Student: The target is a response regulator from Enterobacterales, possibly just one domain of it.

Target sequence: MNKALVGKKILIIDDEVVFRTMLTEYFSHEKACVYATDNGSQALLLLEEGLRPDLILCDIRMPVMNGPTFLCHLEQRHWSFPCYCYFMY

Starting nanobody sequence: QVQLQESGGGLVQPGGSLRLSCAASGSLFSIFSMGWYRQTPGNQRELVATISDDGNTVYADSLKGRFTISRENAENTVYLQMNSLKPEDTAIYYCKYADRKSPSDYTYYWGQGTQVTVSS

Backbone model:
Amino acid sequence: MNKALVGKKILIIDDEVVFRTMLTEYFSHEKACVYATDNGSQALLLLEEGLRPDLILCDIRMPVMNGPTFLCHLEQRHWSFPCYCYFMY
Amino acid sequence: QVQLQESGGGLVQPGGSLRLSCAASGSLFSIFSMGWYRQTPGNQRELVATISDDGNTVYADSLKGRFTISRENAENTVYLQMNSLKPEDTAIYYCKYADRKSPSDYTYYWGQGTQVTVSS
Repeated sequence: MNKALVGKKILIIDDEVVFRTMLTEYFSHEKACVYATDNGSQALLLLEEGLRPDLILCDIRMPVMNGPTFLCHLEQRHWSFPCYCYFMY
Repeated sequence: QVQLQESGGGLVQPGGSLRLSCAASGSLFSIFSMGWYRQTPGNQRELVATISDDGNTVYADSLKGRFTISRENAENTVYLQMNSLKPEDTAIYYCKYADRKSPSDYTYYWGQGTQVTVSS
């Protein structure tokens, strides 16, 4: 068990159910608190409602709001969450 | 069923203070945020303040310094201390809880609202 992840809030943004489920299962097994979303707009809503993640994992290509656009919204709000965008096929 | 009940509203003179409270009944899973919103007739609800499950707070810019949000973890209770009240603070105040039922399942609950009236 990776103790560095215990209790950490991980926000996952990925429109592909297979990848979203795989990441959710991995981090949940490591005892992190996972918040999984299928688009950037839903993720922004969670942040606006008060979620303060320790890490955001964001897919680059998404149909509603892509990763780069989501990052622009974070910057505009001066949110400095660690965010990593990824690309998987 | 989850129900939220606000209390502490009422009539107060300008410059006065009120403390709102909100308590939840029913089955909640993992609350990640609690907050207060307010609404005047003909307008959308606007944010007043939120507090996260780890204690981080956010306030509407115009209210900063006059209002303080706090929480009591053991009872899932959120409070709003309102000081130096002005007539423009007159509104219905609603509490809102954000609950994470599972990693991809979020539910938001609203209270019924409590009237705050600031008038001489």

Tutor: The structures and binding changes all come from a model's predictions of each variant's interface, not from measurements.

Student: Numbering sequentially along each chain, what do p.Pro103Ala and p.Tyr106Arg do in the binder's CDR3?

Tutor: This design is expected to be a much weaker binder, so the start remains the running best. Pro103 lies against target Thr24 and Val34 and shares a backbone hydrogen bond with Ala36. Tyr106 covers target Tyr35 and Leu46 and hydrogen-bonds to Ala36's backbone. The variant has no reliable placement, so its contacts are unknown.

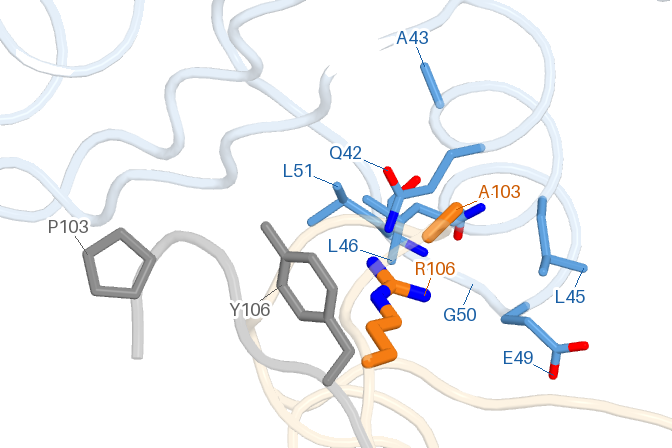
Substitutions p.Pro103Ala and p.Tyr106Arg on the earlier pose near target Leu46 and Glu49, with old side chains gray, new ones orange and target residues blue. Throughout, dashed lines are the polar contacts of just the one model drawn; the text counts only contacts that most of the models share.

Student: What about p.Thr50Asn and p.Asn56His in CDR2?

Tutor: A stronger binder is expected, and both substitutions enter the running best. Asn56 only grazes target Arg52, whereas histidine rests against it, perhaps because a flat ring suits arginine's flat end. Asn50, like threonine, makes only light contact. Binder Ser52 gains a hydrogen bond to target Gly50's backbone, although binder Asp54 loses its salt bridge to target Lys9.

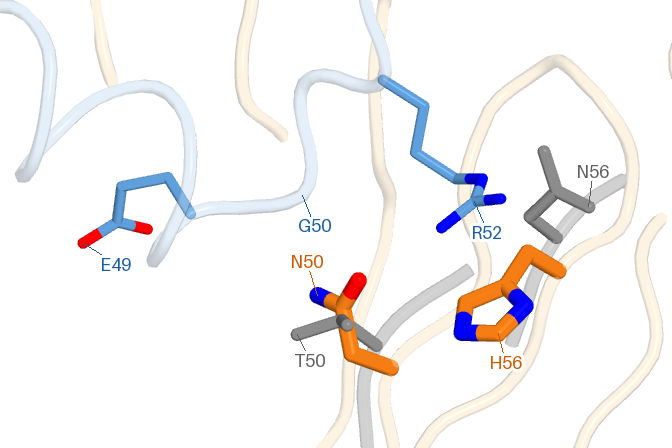
Substitutions p.Thr50Asn and p.Asn56His beside target Glu49, Gly50 and Arg52.

Student: And p.Val58Arg in CDR2 with p.Tyr108Arg in CDR3?

Tutor: This is expected to be a stronger binder and becomes the running best. Val58 makes no lasting contact, but arginine reaches target Trp79 and hydrogen-bonds to Leu47's backbone, despite the nearby positive charge of target Arg52. Arg108 keeps tyrosine's contact with target Glu49 and adds a salt bridge. Binder Asn50 also gains hydrogen bonds to the backbone of target Glu48 and Glu49. Either substitution could be responsible.

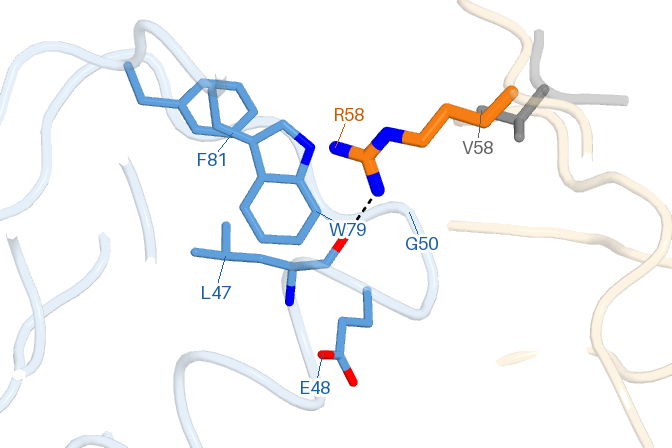
Substitution p.Val58Arg near target Leu47, Glu48 and Trp79.

Student: How does p.Ser52Asn fare with p.Tyr106Arg?

Tutor: We expect a much weaker binder. Ser52, in CDR2, bonds to target Gly50's backbone and touches target Arg52, while Tyr106 covers target Tyr35 and Leu46. No dependable complex emerges, but charged arginine may be a poor cover for that nonpolar patch.

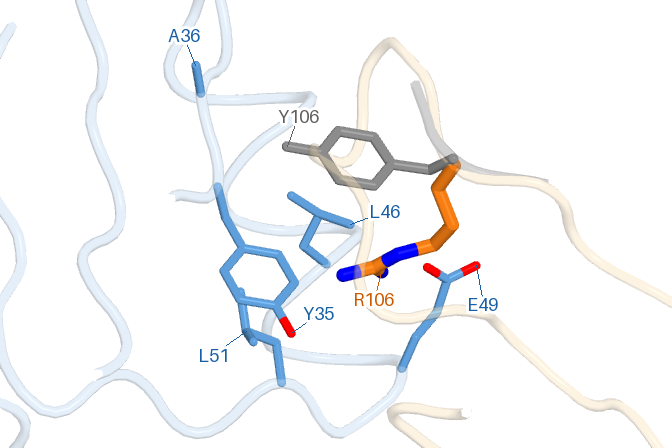
Substitution p.Tyr106Arg on the earlier pose, near target Tyr35, Ala36 and Leu46.

Student: Suppose we combine p.Asp54Ser with p.Tyr106Glu?

Tutor: That too is expected to be a much weaker binder, with no trustworthy placement. Serine cannot form the salt bridge that Asp54 now makes with target Arg52, and glutamate lacks the ring that Tyr106 lays on target Tyr35 and Leu46.

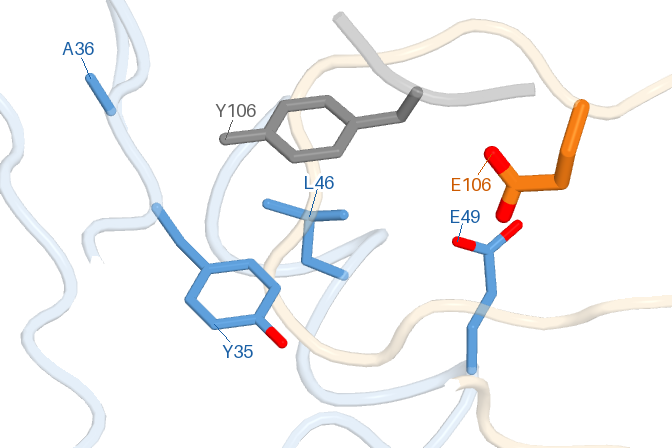
Substitution p.Tyr106Glu on the earlier pose, near target Tyr35 and Leu46.

Student: What happens with p.Ser33Arg and p.Tyr106Lys?

Tutor: The prediction is a far weaker binder. Ser33, in CDR1, sits against target Gly50 and bonds to Glu49's backbone, where arginine may be too bulky. Lysine again removes the aromatic ring at binder position 106. The model settles on no arrangement, so these explanations are inferences.

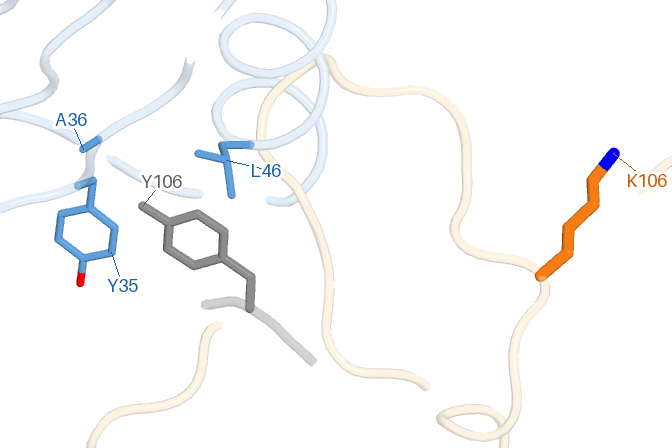
Substitution p.Tyr106Lys on the earlier pose, near target Tyr35, Ala36 and Leu46.

Student: And p.Phe32Asp with p.Asp54Tyr?

Tutor: A much weaker binder is expected. Phe32, in CDR1, nestles against target Tyr35, Leu46 and Leu51, whereas aspartate only brushes the first two. Tyr54 trades the salt bridge with target Arg52 for contact with Lys9 and backbone hydrogen bonds to Gly50 and Arg52. Binder Ser33 and Ser52 lose their hydrogen bonds. The new contacts apparently cannot cover these losses.

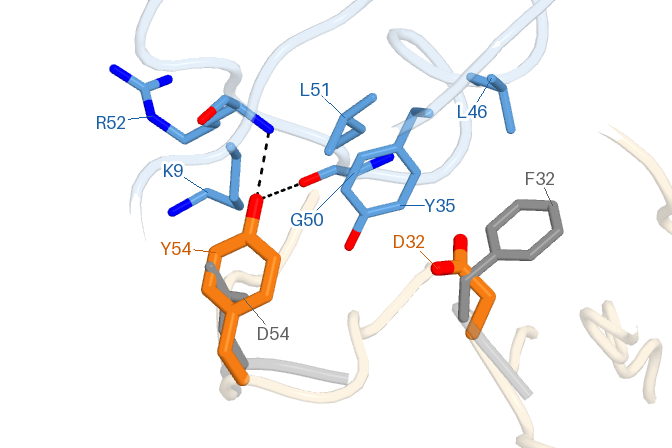
Substitutions p.Phe32Asp and p.Asp54Tyr, with the old binder laid on the new pose, near target Lys9, Tyr35, Leu46 and Arg52.

Student: What of p.Asp53Glu and p.Arg108Thr?

Tutor: This design is expected to be a weaker binder. In CDR2, Glu53 keeps aspartate's salt bridge to target Lys9, but short, neutral Thr108 loses the one to target Glu49 and hardly reaches that residue. That seems the likelier cause, though binder Phe32, Asn50 and Arg58 also lose contacts.

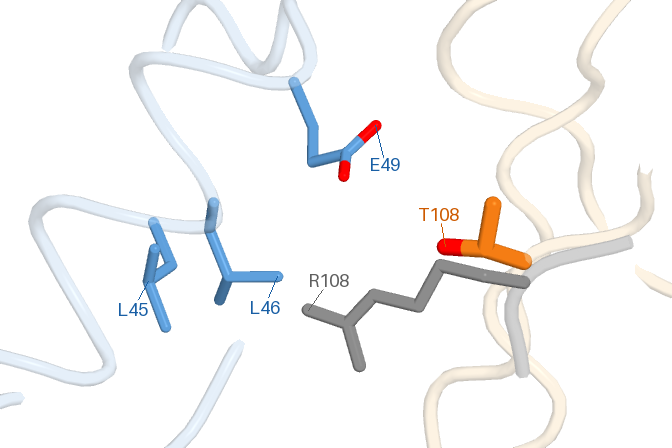
Substitution p.Arg108Thr near target Leu46 and Glu49.

Student: How about p.Asp53Tyr with p.Lys96Asn?

Tutor: Expect a much weaker binder. Asp53 pairs with target Lys9, and Lys96, in CDR3, pairs with target Glu49. Both replacements are neutral, so neither salt bridge can survive, which may explain why no convincing complex is predicted.

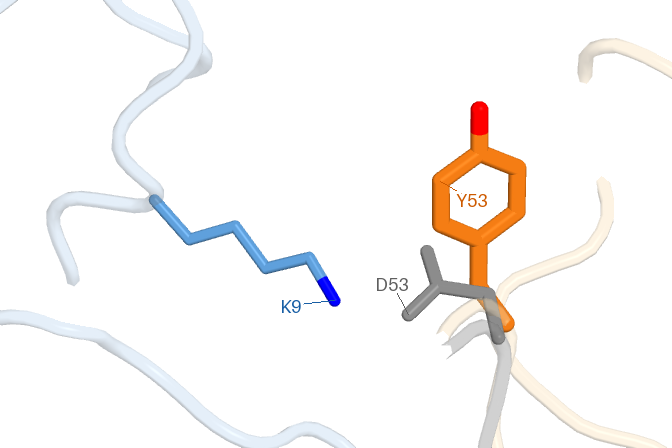
Substitution p.Asp53Tyr on the earlier pose, near target Lys9.

Student: And p.Arg100Glu with p.Tyr106Asn?

Tutor: The model points to a far weaker binder and cannot place it reliably. Arg100, in CDR3, lies along target Cys33 and Tyr35 and hydrogen-bonds to Val34's backbone. Glutamate cannot donate such a bond, and asparagine offers much less nonpolar surface than Tyr106, so the grip on this strand probably suffers.

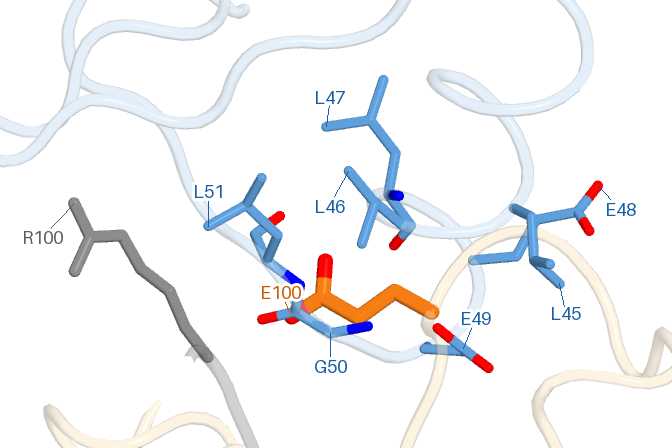
Substitution p.Arg100Glu on the earlier pose, with target Leu45 through Leu51.

Student: What do p.Arg58Asn and p.Arg100Thr give?

Tutor: They are expected to give a weaker binder. Asn58 loses arginine's hold on target Leu47 and Trp79, and Thr100 merely skims target Tyr35, without the bond to Val34. Binder Asp54 also loses its salt bridge. Both sites seem to benefit from a long side chain.

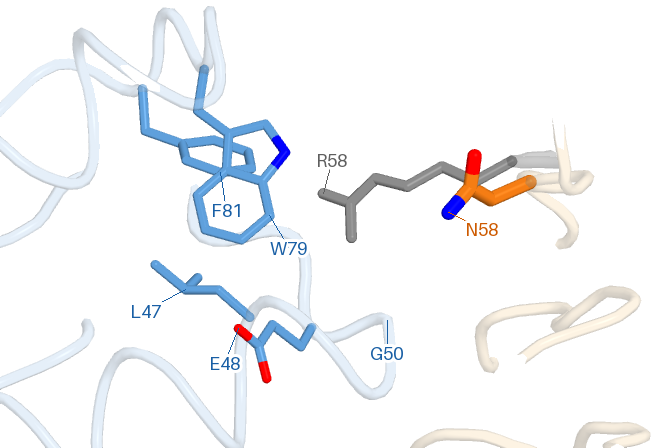
Substitution p.Arg58Asn near target Leu47 and Trp79.

Student: What about p.Ser33Ala with p.Ser104Glu?

Tutor: This is expected to be a stronger binder, and it becomes the running best. Ala33 gives up the hydrogen bond to target Glu49 but stays against Gly50. In CDR3, Ser104 only grazes target Ala36, while glutamate rests on Ala36 and Arg20 and forms a salt bridge with the latter. That charge pair is a plausible source of the gain, though neither substitution appears alone.

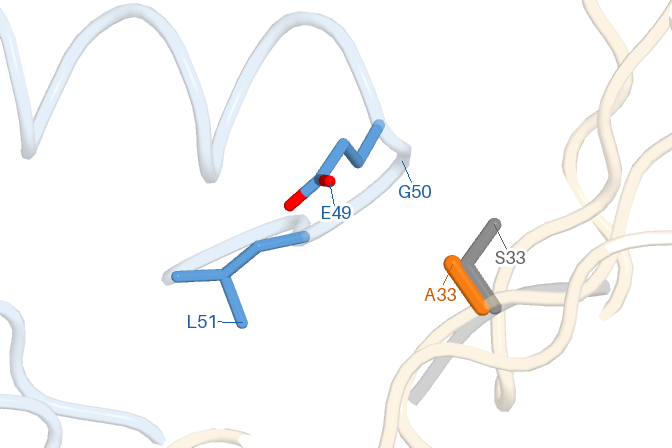
Substitution p.Ser33Ala beside target Glu49, Gly50 and Leu51.

Student: And p.Phe32Leu with p.Arg108Trp?

Tutor: A much weaker binder is the expectation. Leu32 keeps target Tyr35 and Leu51 but loses Leu46. Trp108 touches target Leu46 and Glu49, yet cannot form arginine's salt bridge. Binder Asp54 also switches from target Arg52 to Lys9. Nonpolar bulk at binder position 108 apparently does not make up for the losses.

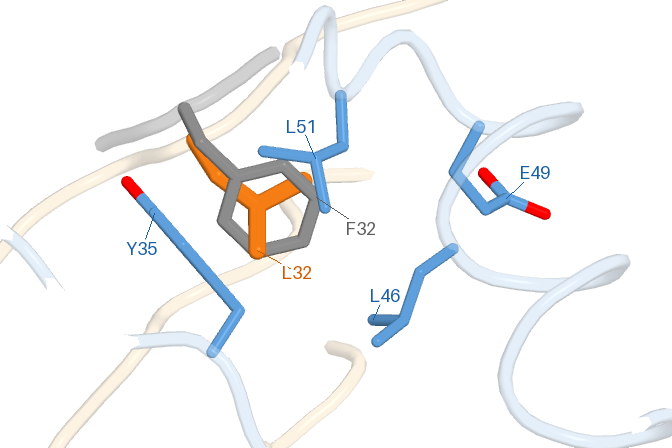
Substitution p.Phe32Leu among target Tyr35, Leu46 and Leu51.

Student: How do p.Ser30Asn in CDR1 and p.Ala98Ser in CDR3 compare?

Tutor: Predicted binding is essentially unchanged, so the running best stands. Neither original residue has a lasting contact. Asn30 just brushes target Cys33 and Tyr35, and Ser98 brushes target Glu49, probably too lightly to matter.

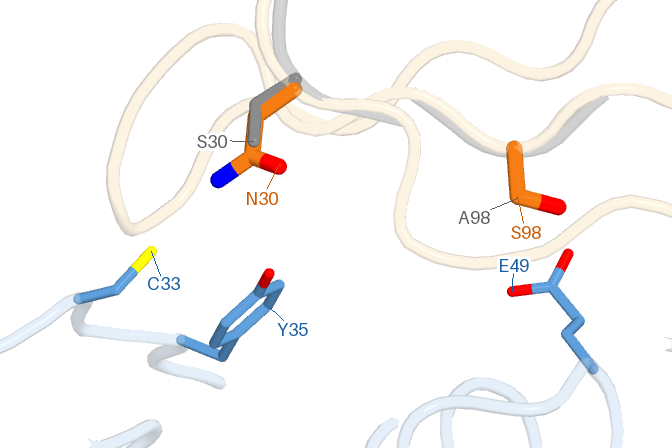
Substitutions p.Ser30Asn and p.Ala98Ser near target Cys33, Tyr35 and Glu49.

Student: What if p.Arg58Val and p.Glu104Ser restore two starting residues?

Tutor: The result is expected to be a weaker binder. Val58 loses the hydrogen bond to target Leu47 and the contact with Trp79, and Ser104 loses the salt bridge to target Arg20. This supports the value of the two longer side chains without separating their shares.

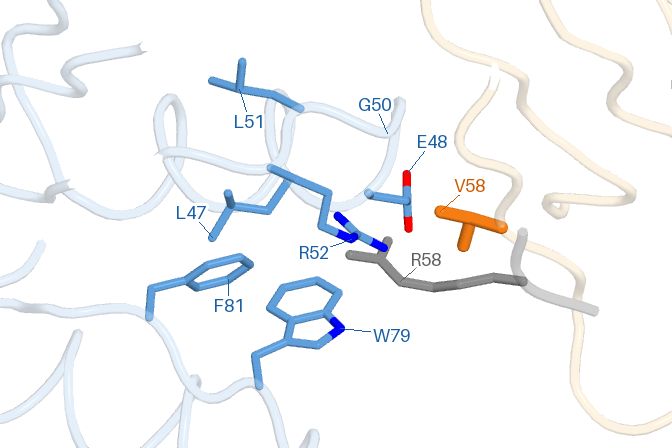
Substitution p.Arg58Val near target Leu47, Arg52 and Trp79.

Student: And p.Phe32Leu with p.Arg108Ser?

Tutor: This pair is expected to make a much weaker binder. Leu32 again misses target Leu46, and Ser108 offers target Glu49 a hydrogen bond in place of a salt bridge. Binder Asp54 loses its pairing with target Arg52. The milder drop in the design with Thr108, which keeps Phe32, suggests that the ring matters, though the backgrounds differ.

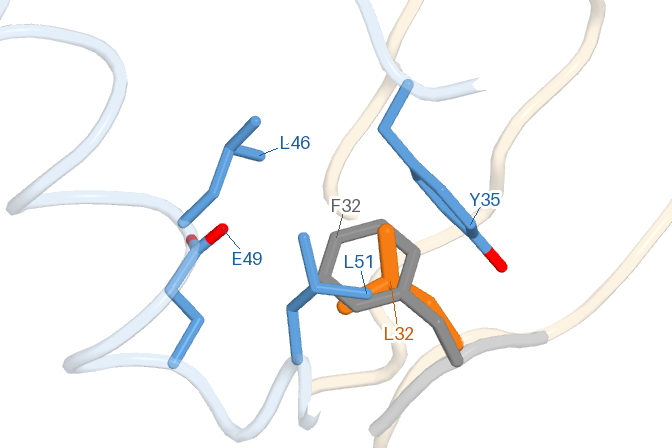
Substitution p.Phe32Leu near target Tyr35, Leu46, Glu49 and Leu51.

Student: What comes of p.Asn50Arg with p.Tyr106His?

Tutor: We again expect a far weaker binder, with no credible placement. Arginine may not fit where Asn50 bonds to the backbone of target Glu48 and Glu49. Histidine keeps a ring, but one smaller and more polar than Tyr106's, so it may cover target Tyr35 and Leu46 poorly.

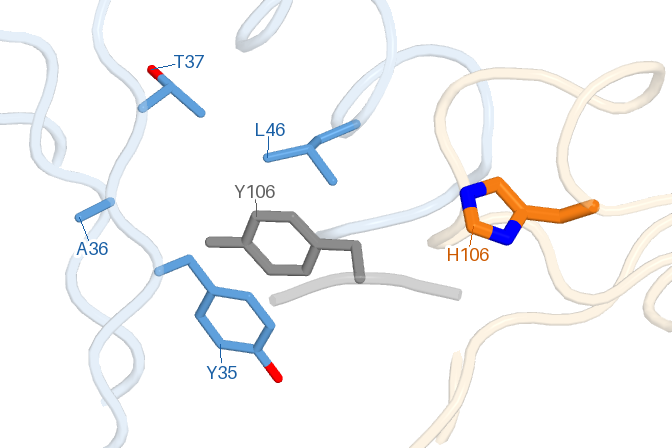
Substitution p.Tyr106His on the earlier pose, near target Tyr35, Ala36 and Leu46.

Student: And p.Asp54His with p.Arg100Trp?

Tutor: A much weaker binder is predicted. Histidine removes the negative charge facing target Arg52, and rigid tryptophan may be unable to reproduce Arg100's bond to target Val34. With no reliable complex, the cause stays uncertain.

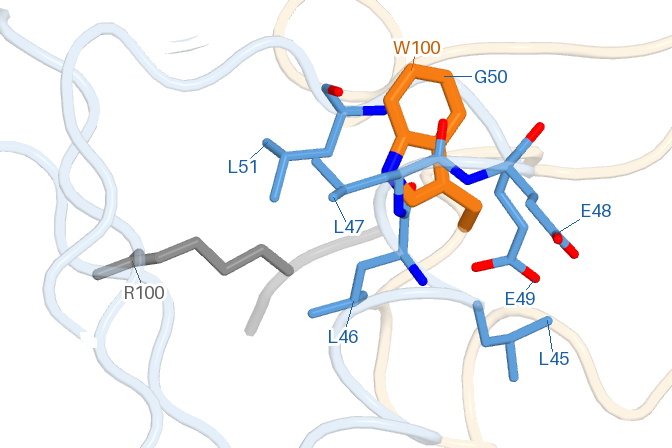
Substitution p.Arg100Trp on the earlier pose, with target Leu45 through Leu51.

Student: Which design is best overall?

Tutor: The one carrying p.Ser33Ala, p.Thr50Asn, p.Asn56His, p.Val58Arg, p.Ser104Glu and p.Tyr108Arg. It is expected to be a much stronger binder than the start, and its interface is modelled with confidence.

Final sequence: QVQLQESGGGLVQPGGSLRLSCAASGSLFSIFAMGWYRQTPGNQRELVANISDDGHTRYADSLKGRFTISRENAENTVYLQMNSLKPEDTAIYYCKYADRKSPEDYTRYWGQGTQVTVSS

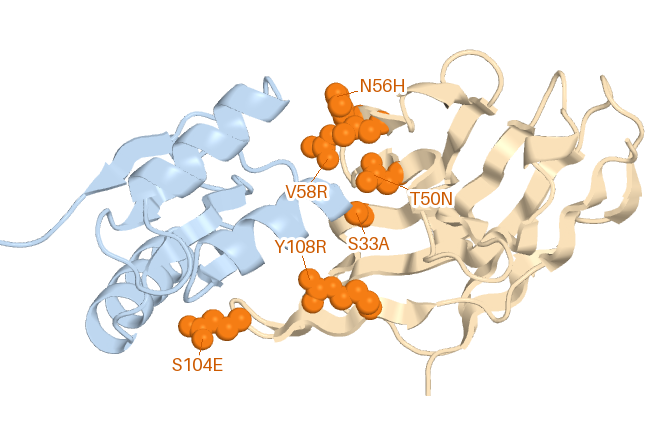
The whole final complex, with the target pale blue, the binder pale orange and side chains that differ from the start as orange spheres.

Student: So what does this target want from a binder?

Tutor: The predictions favor aromatic cover for target Tyr35 and Leu46, from binder Phe32 and Tyr106, with Arg100 and Pro103 holding the strand around target Val34 and Ala36. Around that center they favor complementary charges: binder Lys96 and Arg108 for target Glu49, and binder Asp53, Asp54 and Glu104 for target Lys9, Arg52 and Arg20, respectively.

They also favor a small residue at binder position 33, Asn50 bonding to the target's backbone, His56 against target Arg52, and Arg58 reaching target Leu47 and Trp79. They disfavor shrinking or charging the two aromatics, removing the salt bridges, and shortening Arg58 or Arg100. Since every design changes two residues, each individual preference remains an inference.